The starting design is a 117-residue nanobody set against a mostly helical face of an anti-sigma factor antagonist from an unclassified member of the Spirochaetota.

Target sequence: MDITISNQTDDMAIVSISGKFTIEDVHPFKDKTGPLIKDTMKTILMNLGEMEYIDSSGIGALILLTNSSKNLNIDLIIYNIQKEIMNVFKIAYLDKFFHIVPAAELKKAFPDIHL

Starting binder sequence: QVQLQESGGGLVQPGGSLRLSCAASGSIPNGEIIGWYRQAPGKQREPVAISLSRTNTIYAEPVKGRFTISRDNAQNKVYLQMNSLKPEDTAVYYCWLMPHDPGLSSWGQGTQVTVSS

This is the structural model for those sequences.
């Protein structure tokens, strides 16, 4: 798994994930994303467009990050999720737990952000 | 794919308690995600409690402090203790298990919980 964090402003960041998100990636993911969970953060955009696979460990890490974001009123928005992974989320009703938005709608909401 | 069957639902007065049980047809490995969801009439199915590990449990805000998820791996069972029940808790409750491969996730058939005065 490769993870990139691009701080857009003091209150917005883009997190991009590529490759396979499995148990070996949970600690690196937490270490990189943990600093984003702060009182001044308002929006985290999570680009999953190059994430090819996720297991239950990776899903658990996303659930924890989403819950931590909600506790601080941070809007964590997932976009570009691949169809096969979205189908897995739908089987588990996680598509209703996560805030998932099509990239076209994000471009309208954040026209100055390169997604 | 593990088969799941819920039990313990029923009719209860506001302020009452129920303990839901979920029996699994196979082993519940440690570290797999388990949970309880509910669906009220006319609403979408929503998570109630998600156990990510022994020390990491997520509860929906309306149930925090009232509901407790637990598991008994020796008996292949998952429980939801529901205290201080409210009419808003009326729903069909579903047991859910996500194994290592999340495409093999399992749902129970559901058990009705009705809280009415």
């Amino acid at each position: 798994m490769d993870i990139t964090i691009s701080n857009q402003t003091d209150d917005m960041a883009i997190v991009s994930i590529s490759g396979k998100f499995t148990i070996e990636d949970v600690h690196p993911f937490k270490d990189k994303t943990g600093p984003l969970i702060k009182d001044t953060m308002k929006t985290i955009l999570m680009n999953l467009g190059e994430m090819e696979y996720i297991d239950s460990s990776g899903i658990g890490a996303l659930i924890l990050l989403t819950n931590s974001s909600k506790n601080l009123n941070i809007d964590l928005i997932i976009y570009n999720i691949q169809k096969e992974i979205m189908n897995v989320f739908k089987i588990a009703y996680l598509d209703k737990f996560f805030h998932i938005v099509p990239a076209a709608e994000l471009k309208k909401a954040f026209p100055d952000i390169h997604l | 794919q593990v088969q799941l069957q819920e039990s313990g639902g029923g009719l209860v007065q506001p302020g009452g308690s129920l303990r839901l049980s979920c029996a699994a047809s196979g082993s519940i490995p440690n570290g797999e995600i388990i949970g309880w969801y509910r669906q009220a009439p006319g609403k979408q199915r929503e998570p109630v409690a998600i156990s990510l590990s022994r020390t990491n449990t997520i509860y929906a805000e309306p149930v925090k402090g009232r509901f407790t998820i637990s598991r008994d791996n020796a008996q292949n069972k998952v429980y939801l203790q529901m205290n201080s029940l409210k009419p808003e808790d009326t729903a069909v409750y579903y047991c859910w298990l996500m194994p290592h491969d999340p495409g093999l996730s399992s749902w129970g058939q559901g058990t009705q919980v009705t809280v009415s005065s």

All structures and binding outcomes here are computed, and none is measured. Numbering is sequential along each chain, with no antibody scheme applied.

The binder's CDR3 lays M98, H100 and P102 across target D55, S56 and I59, while L52 and I58 of CDR2 meet the helix bearing target I63, L64 and N67. Binder Y37, R45, W96 and W107 gather around target A92 and Y93. Each trial makes a substitution in the parent, meaning the best design so far.

## Trial 1: H100Y

Binder H100, in CDR3, rests against target D55 and shares a backbone hydrogen bond with target S56. Is H100Y likely to make the binder stickier?

No, predicted binding is about the same, and the parent stays. Tyrosine keeps both contacts and adds a hydrogen bond to target D55, which may do little more than replace a bond to water.

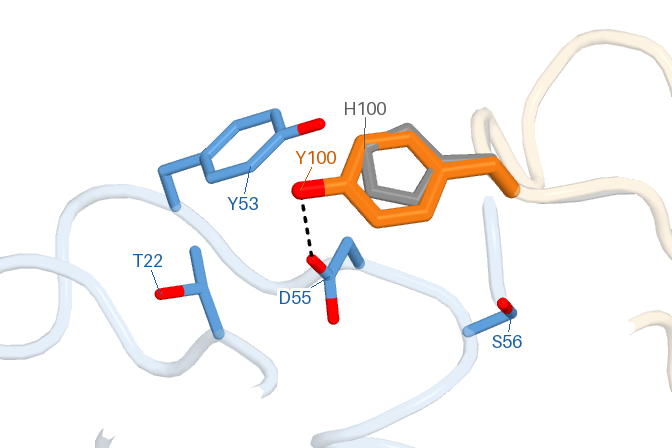
H100Y, with the old side chain gray, the new one orange, and target T22, Y53, D55 and S56 blue. These views use one predicted model apiece and draw its polar contacts as dashes; the text follows the consensus of the predictions, so the two can differ.

## Trial 2: P102F

Binder P102, also in CDR3, nestles against target D55, I59 and V88. What would you anticipate from P102F?

A predicted decline, so proline stays. Phenylalanine keeps those partners and adds target S56, but binder H100 and W107 lose their hydrogen bonds to the target backbone, and W107 leaves target A92. The larger ring may push its neighbors out of position.

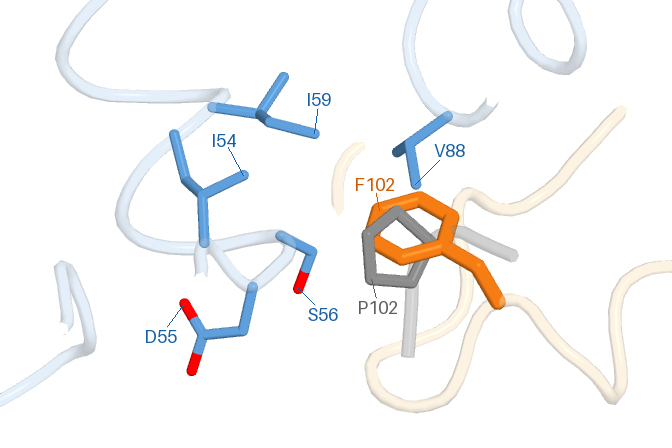
P102F beside target I54, D55, S56, I59 and V88.

## Trial 3: P102W

P102W puts tryptophan where the binder's proline meets target D55, I59 and V88. Is the expected effect on affinity enhancing, neutral or detrimental?

Detrimental, by prediction, and the parent stays. Tryptophan adds contacts with target S56 and I91 and a hydrogen bond to the backbone of target I54. Although binder H100 finds another bond to target S56, the one between their backbones goes, as does the bond from binder W107 to target I91. The gains apparently fail to repay that disruption.

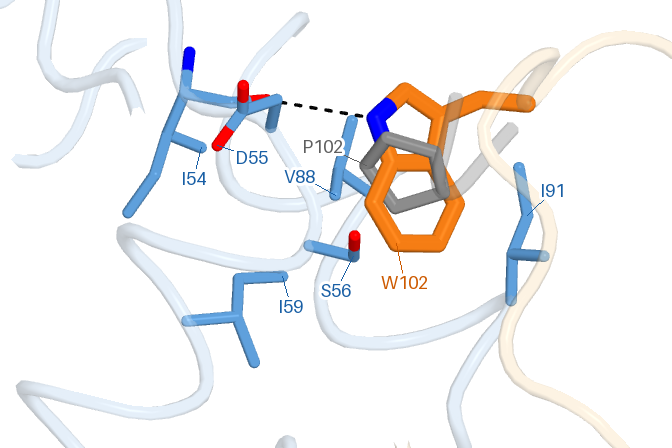
P102W among target I54, D55, S56, I59, V88 and I91.

## Trial 4: N56S

Binder N56, in CDR2, only grazes target L64. Is N56S likely to tighten binding?

No, binding is predicted to be essentially unchanged, and asparagine stays. Serine makes the same glancing contact, so trading one small polar side chain for another probably gives the target nothing new.

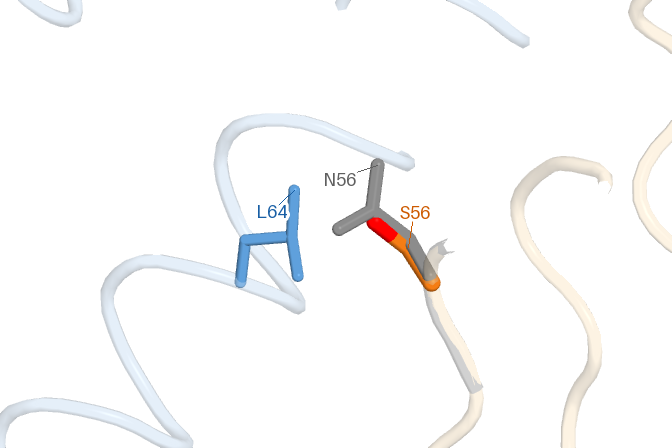
N56S near target L64.

## Trial 5: L52Y

Binder L52, in CDR2, lies against target I63 and L64. If you tried L52Y, what would you expect?

A decline in computed binding, so leucine stays. Tyrosine keeps target I63 but loses L64. Binder I33 and I58 gain contacts, while W107 loses its hold on target I91 and A92. A bulky ring against this helix probably shifts the whole binder.

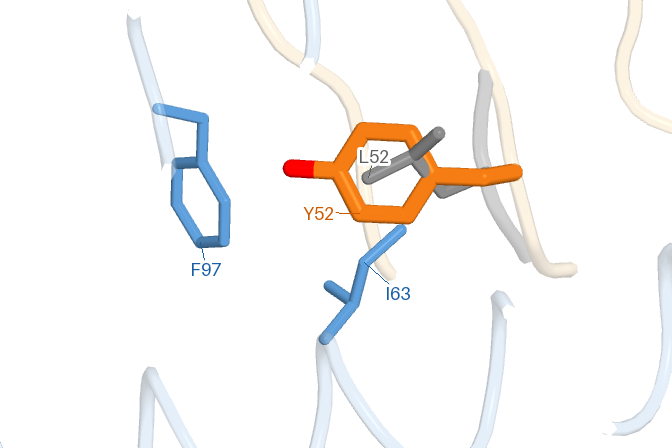
L52Y near target I63 and F97, with the old binder laid onto the new pose.

## Trial 6: P102Y

P102Y brings tyrosine to the CDR3 position that touches target D55, I59 and V88. How would you classify its effect on affinity?

Strongly detrimental in the prediction, and the parent stays. The binder cannot be placed reliably on the target, so there are no trustworthy contacts to explain why it fares so poorly.

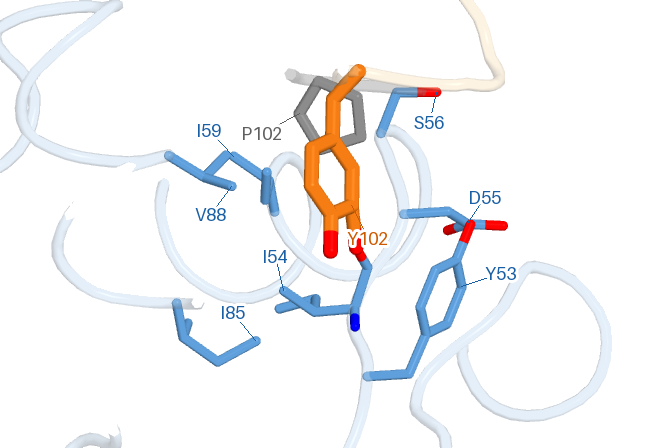
P102Y with target Y53, I54, D55, S56, I59, I85 and V88.

## Trial 7: N56E

N56E puts a longer, negatively charged side chain where binder N56 brushes target L64. Is the binder likely to become stickier?

Yes, it is predicted to be stickier, and N56E is carried forward. Glutamate forms a salt bridge with target K30 and settles against L64. Its reach and charge, which asparagine and serine both lack, probably account for the gain.

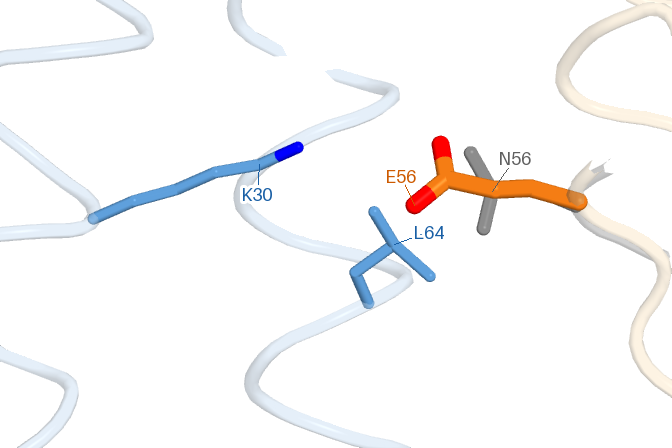
N56E beside target K30 and L64.

## Trial 8: P102V

In the new parent, binder P102 still contacts target D55, I59 and V88. What outcome would you anticipate for P102V?

A predicted decline, and proline stays. Valine keeps all those partners and adds target S56, so the contacts do not explain the loss. Its branching close to the backbone may suit this loop poorly.

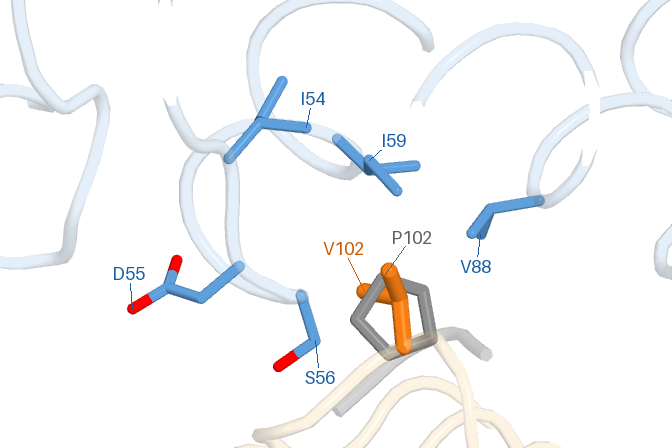
P102V with target I54, D55, S56, I59 and V88.

## Trial 9: H100V

Binder H100 touches target D55 and bonds through its backbone to target S56. Is the smaller, nonpolar side chain of H100V enhancing, neutral or detrimental?

Neutral for modelled affinity, so histidine stays. Valine preserves both interactions, and the backbone of binder P99 gains a hydrogen bond to target S56. Position 100 seems to work mainly through its backbone.

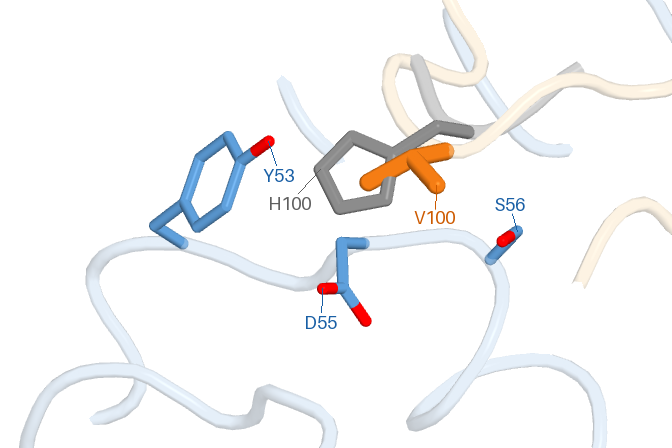
H100V near target Y53, D55 and S56.

## Trial 10: L52V

L52V shortens the CDR2 side chain that leans on target I63 and L64. Is it likely to strengthen binding?

Yes, predicted binding improves, and L52V joins N56E in the parent. Valine keeps both contacts and also meets target G60. Glycine leaves the helix backbone exposed, and a compact hydrophobic residue probably fits against it better than leucine or tyrosine does.

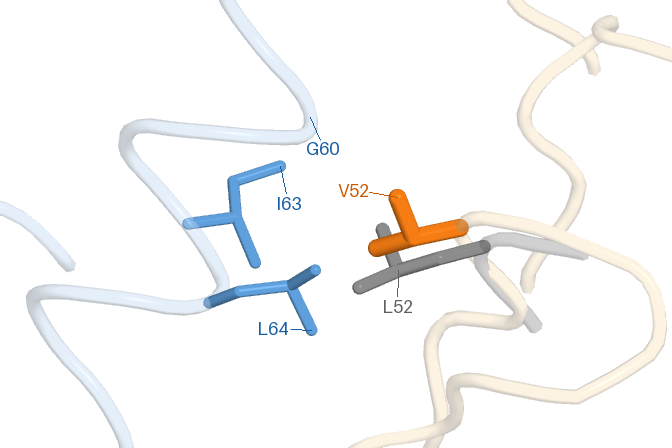
L52V beside target G60, I63 and L64.

## Trial 11: S105Q

Binder S105, in CDR3, has no lasting contact with the target. What would you expect from S105Q?

An improvement in computed binding, and the parent becomes L52V/N56E/S105Q. Glutamine hydrogen-bonds to the backbone of target V88 and A92 and lies against I91 and A92. Its extra length likely brings the amide to backbone groups that serine cannot reach.

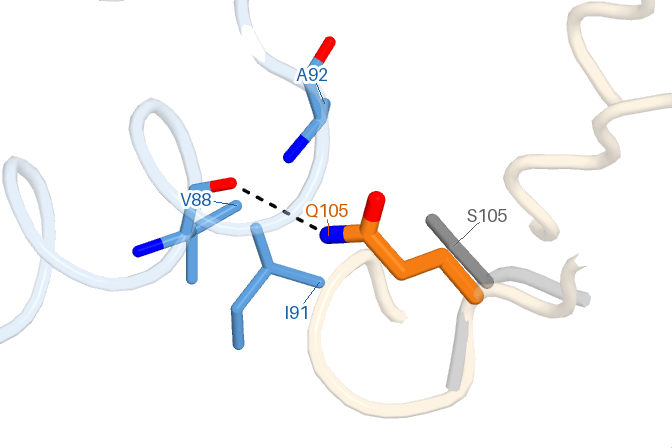
S105Q with target V88, I91 and A92.

## Trial 12: P102L

P102L places leucine where the binder's proline sits against target D55, I59 and V88. Would you call it enhancing, neutral or detrimental?

Neutral for predicted affinity, so proline stays. Leucine touches target I54, D55, S56 and I59, leaving V88 to binder M98, while binder W107 loses its bond to target I91. Gains and losses may cancel. Leucine is larger than valine, so size alone seems not to govern this position, though the two are tested in different parents.

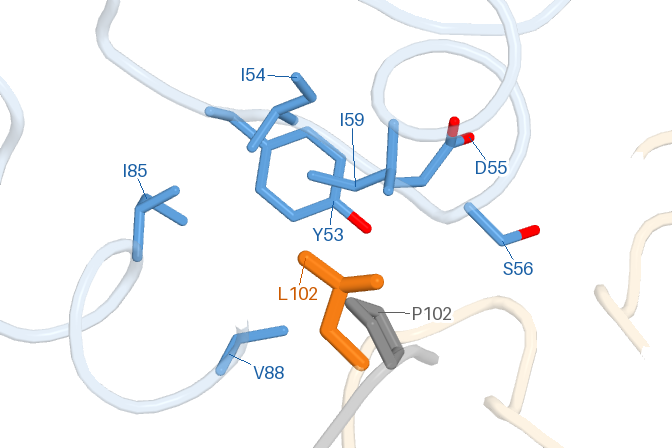
P102L among target Y53, I54, D55, S56, I59, I85 and V88.

## Trial 13: G31A

The backbone of binder G31, in CDR1, hydrogen-bonds to target S56. Is G31A likely to make the binder stickier?

No, the prediction is about the same, and glycine stays. Alanine loses steady contact, but target S56 now touches binder E32 and bonds to the backbone of binder P99. These replacements may offset the lost bond.

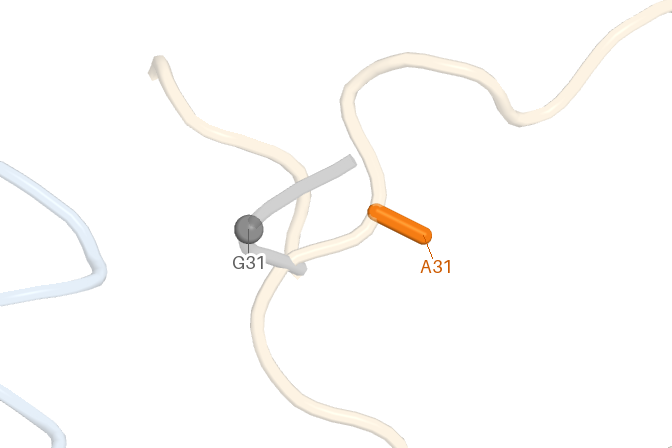
G31A, with the old binder laid onto the new pose and no target residue close enough to draw.

## Trial 14: I33H

In this parent, I33 of CDR1 rests on target S56 and I59. If you tried I33H, what would you anticipate?

A decline in modelled binding, so isoleucine stays. Histidine bonds to the backbone of target S56 and touches S56 and G60, but it gives up I59, and binder V52 loses target I63. The new polar bond probably cannot make up for the lost hydrophobic packing.

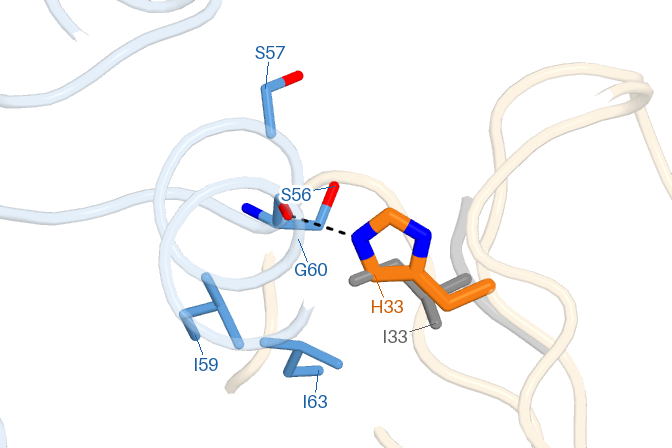
I33H near target S56, S57, I59, G60 and I63.

## Trial 15: H100R

H100R adds a positive charge at the binder position that touches target D55 and bonds to the backbone of target S56. How would you classify its effect?

Neutral for computed affinity, and histidine stays. Arginine keeps both contacts and forms a salt bridge with target D55. The cost of restraining a long side chain and shedding its water may cancel the attraction.

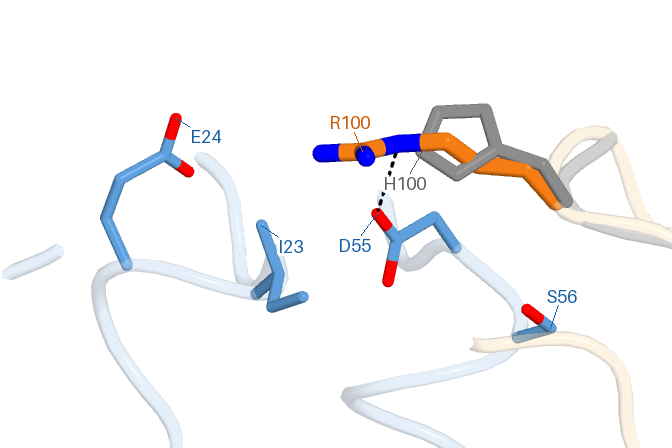
H100R with target I23, E24, D55 and S56.

## Trial 16: I58K

Binder I58, in CDR2, sits against target I63, N67 and F97. Is I58K likely to tighten binding?

No, predicted binding is far weaker, and isoleucine stays. Lysine keeps target N67 and F97, but both it and binder V52 lose target I63. Binder G31 and Q105 also lose their bonds to target S56 and A92, respectively. A charge on this largely hydrophobic patch probably unsettles the wider interface.

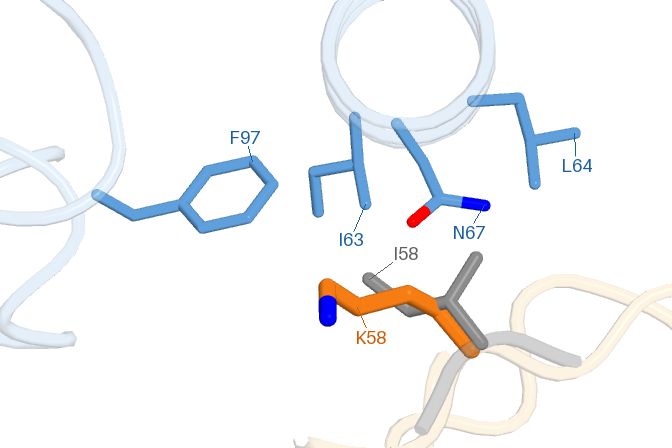
I58K beside target I63, L64, N67 and F97.

## What this target wants

The best design is L52V/N56E/S105Q. It is predicted to bind far better than the start, and its interface is modelled with confidence.

Final binder sequence: QVQLQESGGGLVQPGGSLRLSCAASGSIPNGEIIGWYRQAPGKQREPVAISVSRTETIYAEPVKGRFTISRDNAQNKVYLQMNSLKPEDTAVYYCWLMPHDPGLQSWGQGTQVTVSS

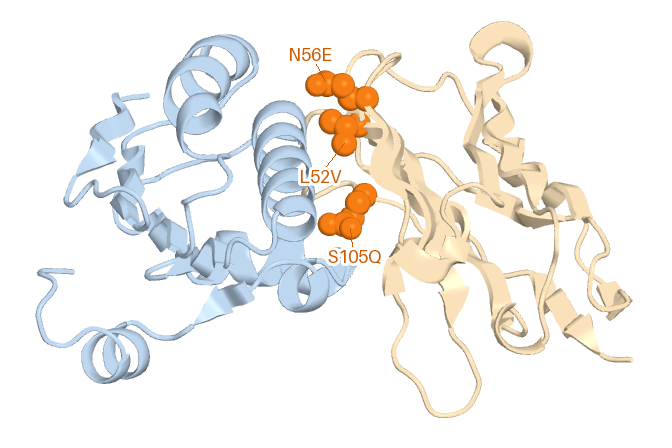
The final complex, with the target pale blue, the binder pale orange, and the side chains of L52V/N56E/S105Q as orange spheres.

The predictions favor compact hydrophobic side chains along the target helix bearing I59, G60, I63 and L64: isoleucine at binder positions 33 and 58, and valine at 52. Around that patch they favor polar side chains with reach, namely binder E56 for target K30 and binder Q105 for the backbone of target V88 and A92.

Binder Y37 and W107 add aromatic packing and hydrogen bonds to the backbone around target I91 to Y93, and binder R45, W96 and M98 supply further packing, though none of these is varied here. In CDR3, position 102 suits proline and tolerates leucine in the parent tested, while position 100 accepts varied side chains, all of which keep its backbone bond to target S56.

In the binder, the predictions argue against aromatics or valine at 102, tyrosine at 52, histidine at 33 and lysine at 58. They also favor judging a substitution by the whole interface, since an added hydrogen bond or salt bridge does not always improve computed binding.